# A minibinder against bacterial phosphoribosyl-ATP pyrophosphatase

The binder covers a surface of phosphoribosyl-ATP pyrophosphatase, an enzyme of histidine biosynthesis, formed by several helices and a serine-rich loop. An arginine sits beside the loop, and the helices present aromatic and aliphatic side chains along with an acidic patch.

Target sequence: MPENDIFKKLFAVLESRKSAEPSSSYVASLYANGTEKINSKITEEASEVCEAAMETDKKHLVHEICDLIFHTLVLAEHREITLSEIEAELARRFGTSGIEEKVSRPVKKDAAHKENKENNNAS

Starting binder, 64 residues: GLSFREQVSIIYRAARSGSPRARRAAKRALRRLLGKSPWRLDLFAGENPEMREAAEFLRRLYQQ

Modelled complex:
Amino acid sequence: MPENDIFKKLFAVLESRKSAEPSSSYVASLYANGTEKINSKITEEASEVCEAAMETDKKHLVHEICDLIFHTLVLAEHREITLSEIEAELARRFGTSGIEEKVSRPVKKDAAHKENKENNNAS
Amino acid sequence: GLSFREQVSIIYRAARSGSPRARRAAKRALRRLLGKSPWRLDLFAGENPEMREAAEFLRRLYQQ
């Protein structure tokens, strides 16, 4: 388990509920109700996080944070955003690429000034 | 105390006994256990077919 991310396991569960009957799973019921319902749960859970943050019970706050995270990931899965896409965006914000992926500035050479319009922007 | 998984297992077995009184007690225990986080059953079940079957049964009980 060490290298299996808990979020990877969570996404696998969320994906598997896309084919489940709405009455058989809370997650499946959210998918069946659609984006507006999922959004309303996100707003509700965010409000509960803020309320819990005003209290001293840290255990309750952790539970509310997890409820908020859970529902935002349900939205991601409903809209077919993968965990890899989320991880890639967070990694970009850390400024890291532990692998030689060239994702920016491929054109530093002098002669290659030309057109490369930015490449990469177009895609 | 009992872990979440142990409590779910006990509730499930009690509800499957078929007695109406046992099902009502299991339903109350399930609502208390899950509180405001019914999605915990989805995580308990994970992708395991037997656990999913139990969770589906309990989800329907929860909603009654």

The binder approaches with helix 3, the loop before it, and helix 4. Every structure and outcome here is computed, and none has been tested by experiment. Each round makes substitutions in the parent sequence, meaning the best design so far.

## The interface rim and the helices behind it

Round 1 makes K36Q/E47M/R59H. Binder loop residue K36 forms salt bridges with target E48 and E64, E47 in helix 3 rests on target A12, and R59 in helix 4 lies along target S24, S25 and Y26. The predicted interaction with the target suffers. H59 keeps the same partners, but Q36 loses the salt bridges and M47 only grazes target K9. Lost charge pairing may contribute, though no substitution is isolated.

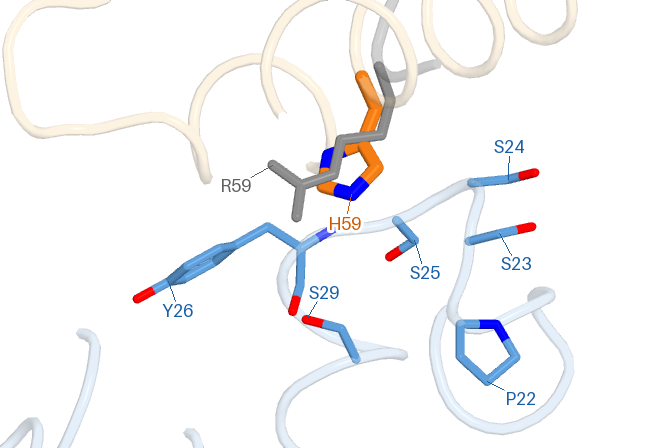
R59H near target P22, S23, S24, S25, Y26 and S29, with the old side chain gray, the new one orange and target residues blue. Here and below, any dashes link polar atoms that lie close in one sampled model; the text follows the consensus of the predictions, so the two can differ.

Round 2 makes S9D in binder helix 1, where the serine has no lasting contact with the target. The computed binding call is essentially unchanged relative to the parent sequence, which is retained. The aspartate also stays clear of the target, probably explaining why its charge matters little.

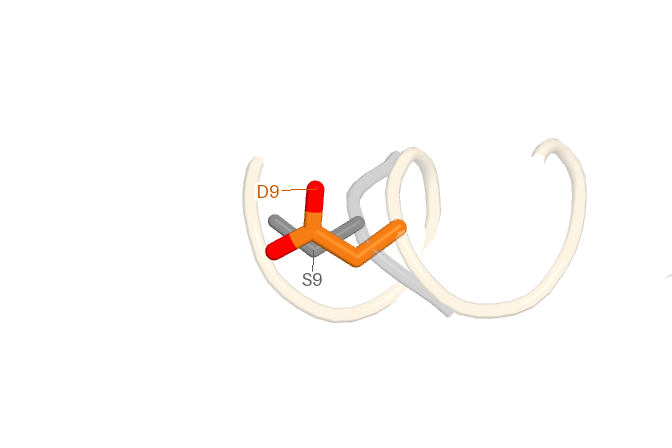
S9D, with no target residue close enough to draw.

Round 3 makes K27R/G35R/K36E/E56R. Binder K27 in helix 2 and G35 in the loop have no steady partners, K36 pairs with target E48 and E64, and E56 in helix 4 touches target S24. Of the two sequences, the better predicted binder is the parent. E36 makes a backbone hydrogen bond to target H63 but brings negative charge near target E64, and binder S37 loses its hydrogen bond to target D67. Repulsion and a disturbed loop are plausible contributors.

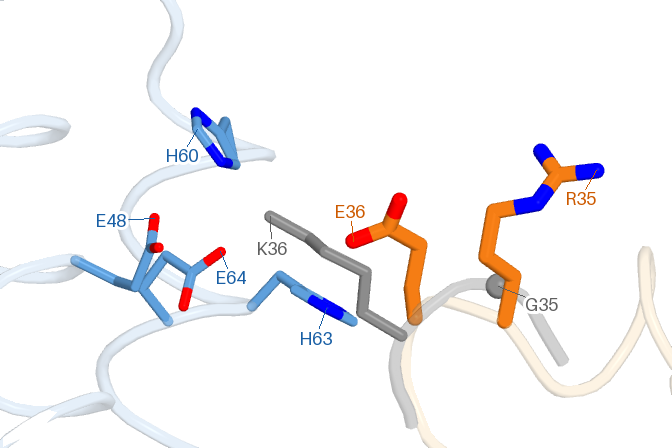
K36E and G35R with target E48, H60, H63 and E64.

## Helices 3 and 4 around the serine-rich loop

Round 4 makes W39T/G46E/Q63Y. In binder helix 3, W39 lies against target Y26, D67 and F70 and hydrogen-bonds to that aspartate, while G46 has a backbone hydrogen bond to target R17. Q63 in helix 4 brushes target S23. The modelled interaction suffers severely, and the variant cannot be placed reliably. Threonine is probably too small to replace the indole ring, although the other substitutions may contribute.

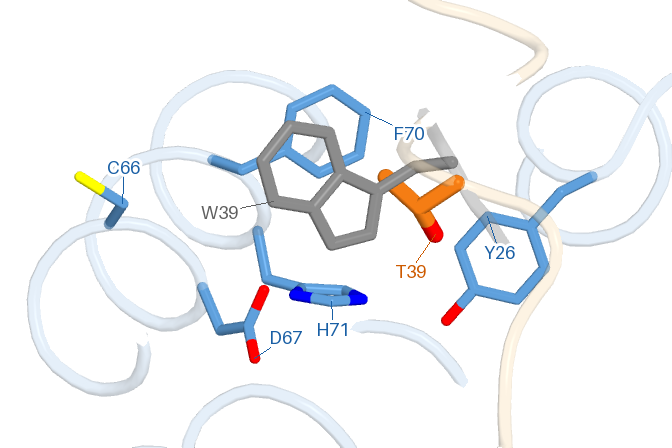
W39T, laid onto the earlier design's pose, with target Y26, C66, D67, F70 and H71.

Round 5 makes W39T/R52Y/R59I. Along with the tryptophan on the aromatic patch, this replaces binder R52, which sits in helix 4 against the like-charged target R17, and R59 on the serine-rich loop. Predicted binding is greatly weakened relative to the parent sequence. Again no dependable arrangement emerges. Two large losses sharing W39T point toward the tryptophan without proving it responsible.

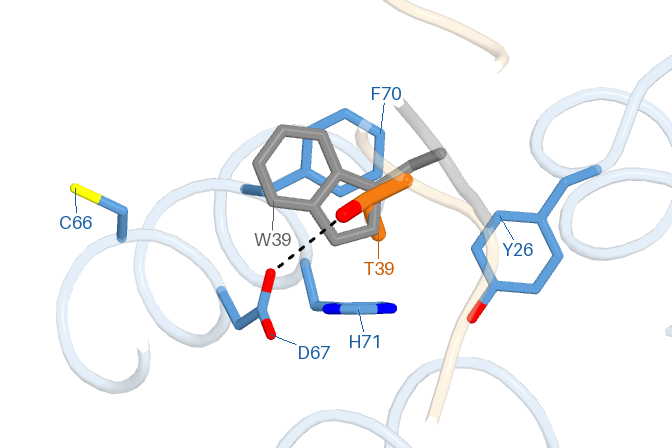
W39T beside target Y26, C66, D67, F70 and H71.

Round 6 makes G46N/E56D/R60K. Binder G46 bonds through the backbone to target R17, E56 and R60 in helix 4 touch target S24, and R60 hydrogen-bonds to target S23. The better predicted binder is the parent sequence, by a wide margin. The variant's placement is too uncertain for contacts to explain the loss, which comes even though every charge is preserved.

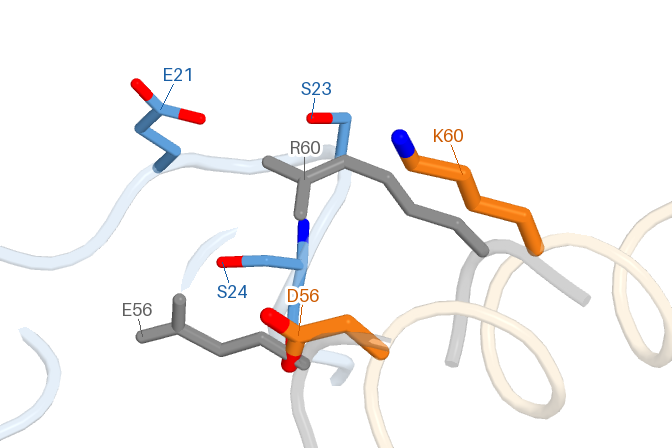
R60K and E56D with target E21, S23 and S24.

Round 7 makes K36W/D42Y/G46W. Binder K36 pairs with the acidic patch and G46 bonds to target R17. D42 in helix 3 forms a salt bridge with that arginine and hydrogen-bonds to target S25 and the backbone of target V27. The computed interaction suffers heavily, leaving no trustworthy bound position. The three aromatic side chains likely remove charge pairs and crowd the interface at once.

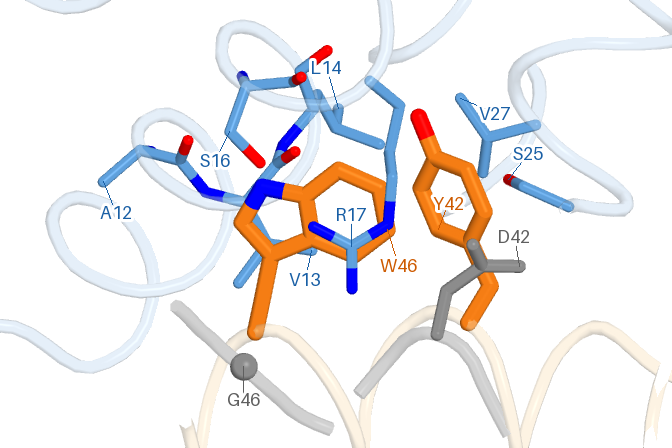
D42Y and G46W, laid onto the earlier design's pose, near target V13, R17, S25 and V27.

Round 8 makes A45E/A55N/E56N/R59V. Binder A45 in helix 3 and A55 in helix 4 skim target R17 and S24 respectively, while E56 and R59 lie on the serine-rich loop. The predicted binding call is weakened relative to the parent sequence. E45 and N55 find no steady partners, N56 stays on target S24, and V59 no longer reaches target Y26. Binder G46 and R52 also part from target R17, so reduced coverage at either place could be responsible.

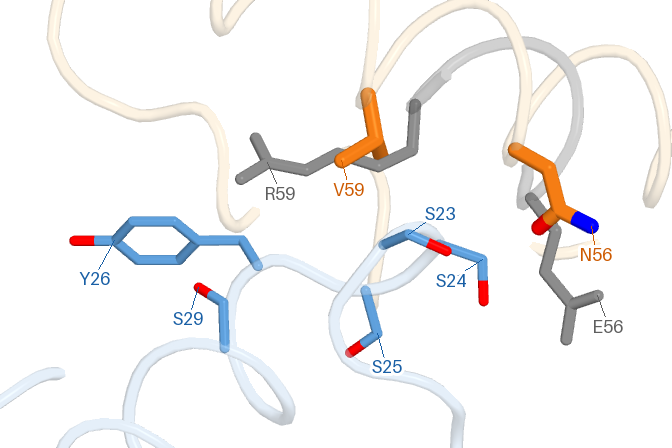
R59V and E56N with target S23, S24, S25, Y26 and S29.

Round 9 makes D42Q alone, replacing the binder aspartate that links target R17, S25 and V27. Of the two, the parent sequence is by far the better predicted binder. The variant has no reliable placement. Glutamine is neutral and longer, so the site appears to need the charge of aspartate, its short reach, or both.

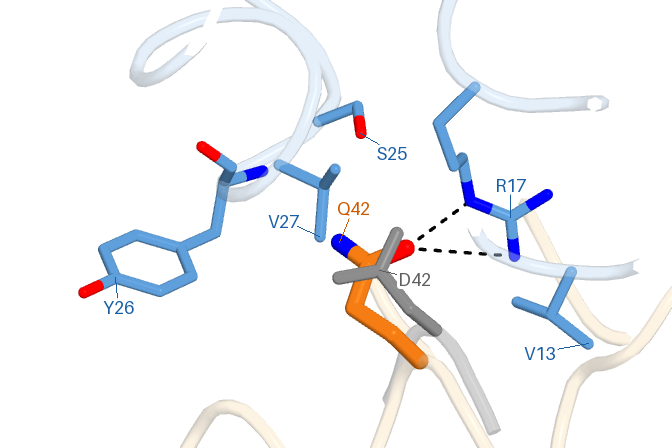
D42Q with target V13, R17, S25, Y26 and V27.

Round 10 makes R59Y, where the binder arginine runs along target S24, S25 and Y26. The predicted interaction benefits, and the variant becomes the parent sequence. Y59 keeps those partners, extends to target S23 and hydrogen-bonds to target S29. Binder L43 also meets target L10, while R60 gives up its bond to target S23. A broad ring tipped with a hydroxyl seems to suit this loop, offering both packing and polar contact. Histidine, isoleucine and valine lack that combination, though each was tried only alongside other substitutions.

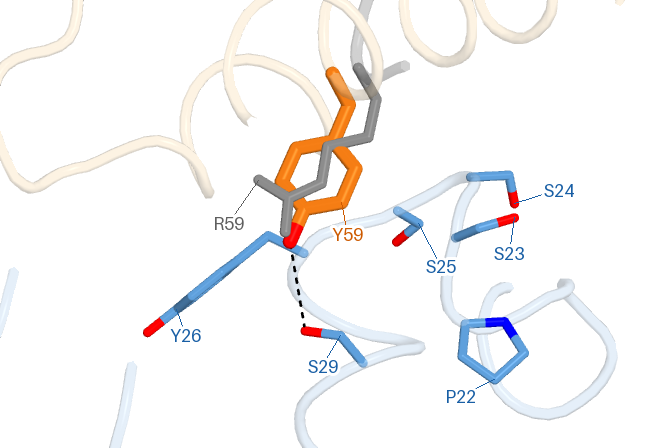
R59Y with target P22, S23, S24, S25, Y26 and S29.

Round 11 makes D42E/L43R/E47D/R52K. Binder D42 holds its polar network, L43 in helix 3 touches target L10, E47 grazes target A12, and R52 leans on target R17. Computed binding is sharply weakened relative to the parent sequence. No credible pose results. Lengthening the aspartate and putting charge on a hydrophobic contact are both possible causes.

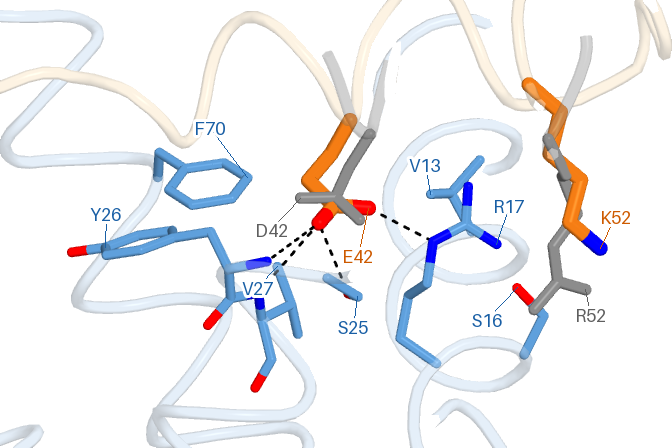
D42E and R52K near target V13, R17, S25, Y26 and V27.

## The binder loop and the acidic patch

Round 12 makes G1R/K36E/S37N/G46E. The binder's terminal G1 has no steady partner, K36 now pairs with target E48, S37 in the loop bonds to target D67, and G46 bonds to target R17. Neither sequence is clearly the better predicted binder, so the parent stays. E36 sits near the like charges of target E44 and E48, and N37 rests on target D67. E46 touches target V13 and forms a salt bridge with target R17, which may offset the repulsion. Tolerance of G46E here also strengthens the suspicion of W39T in round 4.

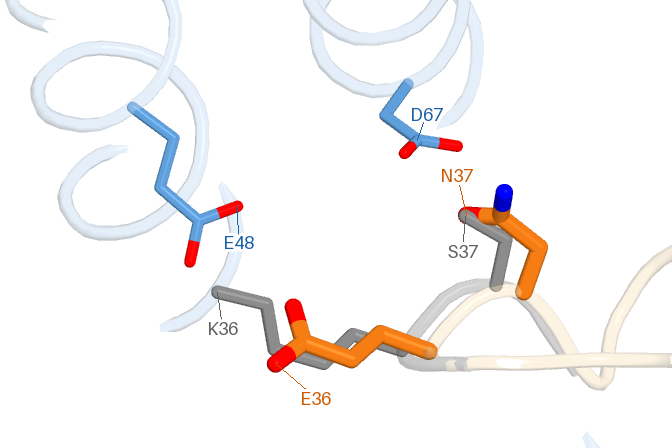
S37N and K36E with target E48 and D67.

Round 13 makes I10L/S37N/G46A/Q63L. Binder I10 in helix 1 has no regular target contact, S37 and G46 bond to target D67 and R17 respectively, and Q63 brushes target S23. The modelled interaction benefits, and all four substitutions enter the parent sequence. N37 keeps the bond to target D67, A46 settles against target V13, and binder K36 trades target E48 for E45 and D67. Neither new leucine engages the target. Alanine may help by adding hydrophobic contact and steadying helix 3, but its share cannot be separated.

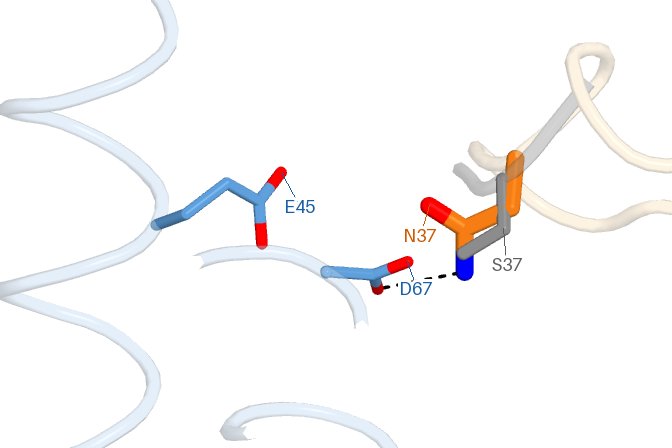
S37N with target E45 and D67.

Round 14 makes K36Y, replacing a binder lysine that now pairs with target E45, E64 and D67. The predicted binding call is weakened relative to the parent sequence. Y36 loses these salt bridges and only skims target K41. This single substitution suggests that positive charge is useful here, consistent with rounds 1 and 3 and with compensation in round 12.

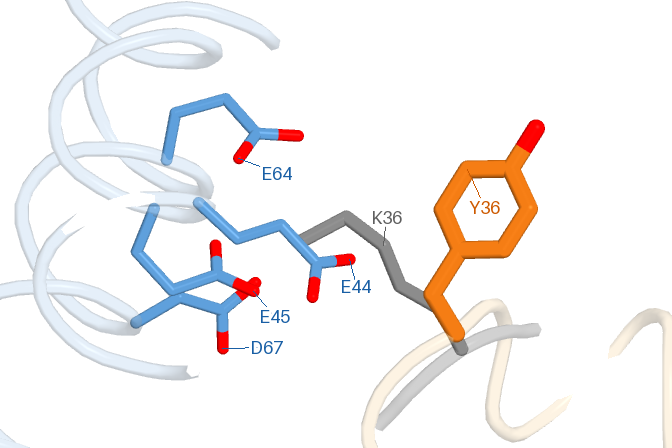
K36Y with target E44, E45, E64 and D67.

## Supporting positions and the helix 3 contact face

Round 15 makes R31H/P49E/A54K, in binder helix 2, the loop after helix 3, and helix 4 respectively. None of the old residues steadily touches the target. The better predicted binder is the variant, which becomes the parent sequence. The new residues make no steady contact either. Elsewhere, binder K36 exchanges target E64 and D67 for E44 and E48, N37 reaches target H71, and binder E47 loses a salt bridge to target K9. An indirect effect on the fold or pose is possible, but the contacts do not establish a cause.

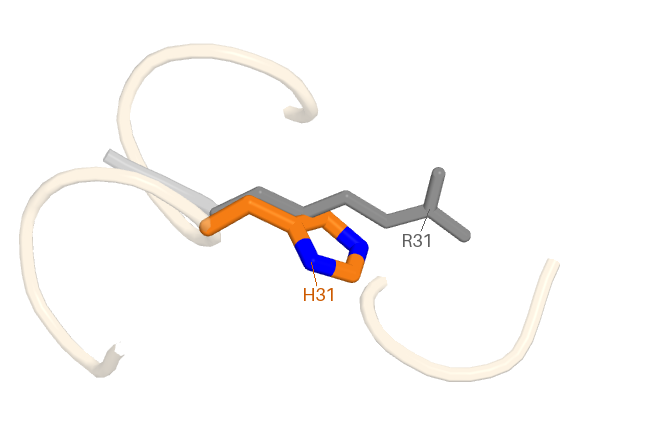
R31H, with no target residue near enough to show.

Round 16 makes R32Y in binder helix 2, where the arginine has no persistent target partner. The predicted interaction suffers. Y32 has no partner either, but binder K36 loses its salt bridge to target E44. The effect is presumably indirect, perhaps through loop position or reduced positive charge.

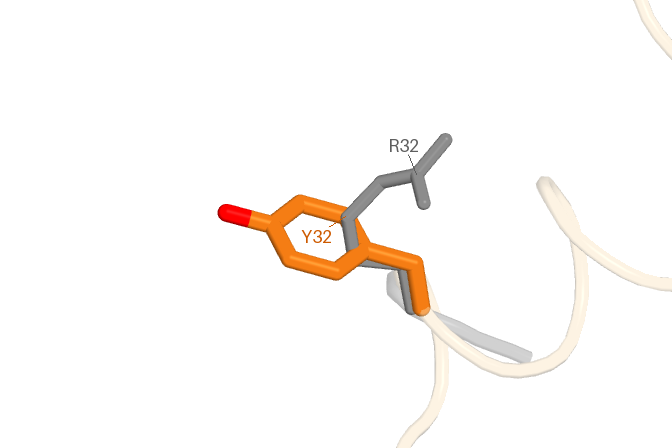
R32Y, with no target residue within drawing distance.

Round 17 makes D42E alone. The binder aspartate pairs with target R17 and hydrogen-bonds to target S25 and the backbone of target Y26 and V27. Predicted binding is greatly weakened relative to the parent sequence. E42 retains these interactions, while binder N37 loses touch with target H71, so the contacts hardly explain so large a loss. Because the charge is preserved, the extra methylene is the likely problem, perhaps straining the fit. Glutamine in round 9 shares that extra length.

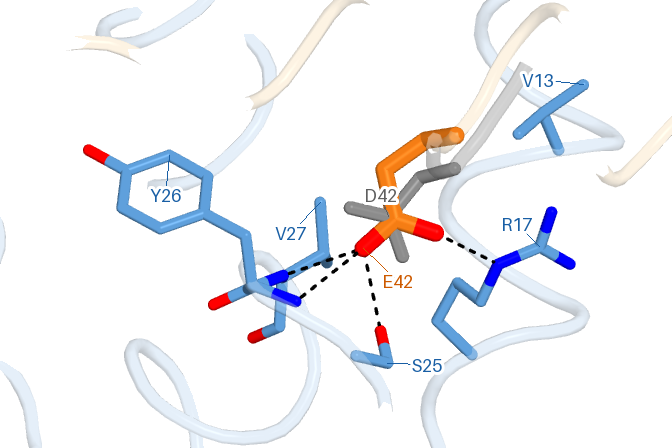
D42E with target V13, R17, S25, Y26 and V27.

## The whole interface

The best design comes from round 15 and carries I10L/R31H/S37N/G46A/P49E/A54K/R59Y/Q63L. It is predicted to bind far better than the starting design, with a confidently modelled interface.

Final sequence: GLSFREQVSLIYRAARSGSPRARRAAKRALHRLLGKNPWRLDLFAAENEEMREKAEFLYRLYLQ

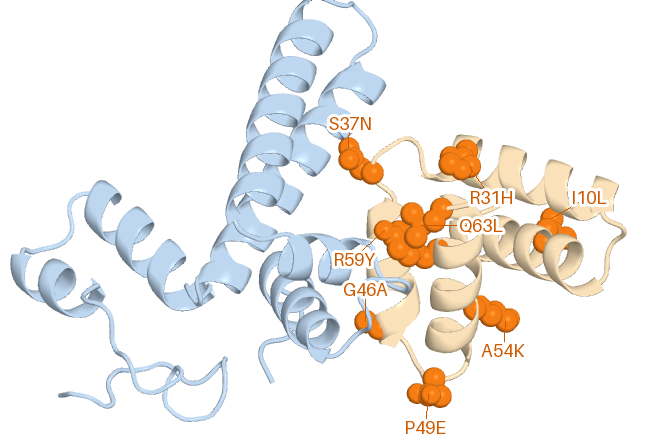
The final complex, with the target pale blue, the binder pale orange and side chains that differ from the start as orange spheres.

The predictions favor a binder built around helix 3. The clearest preference is aspartate at position 42, joining target R17, S25 and the neighboring backbone. Tryptophan at 39 covers target Y26 and F70 and bonds to target D67, while leucine at 43 and alanine at 46 meet target V13. Support for those three comes only from combined substitutions.

On one side, the predictions favor lysine at binder position 36, facing target E44, E45 and E48. A polar neighbor at 37 fits too, with the final asparagine hydrogen-bonding to target Y26, K41, E45 and D67. On the other side, they favor tyrosine at 59 across target S23 to Y26, with binder E56 and R60 against target S24.

They disfavor lengthening binder D42 even with its charge intact, removing the K36 charge without compensation, and probably shrinking W39. Positions outside the contact surface also deserve care, since substitutions there move predicted binding in both directions.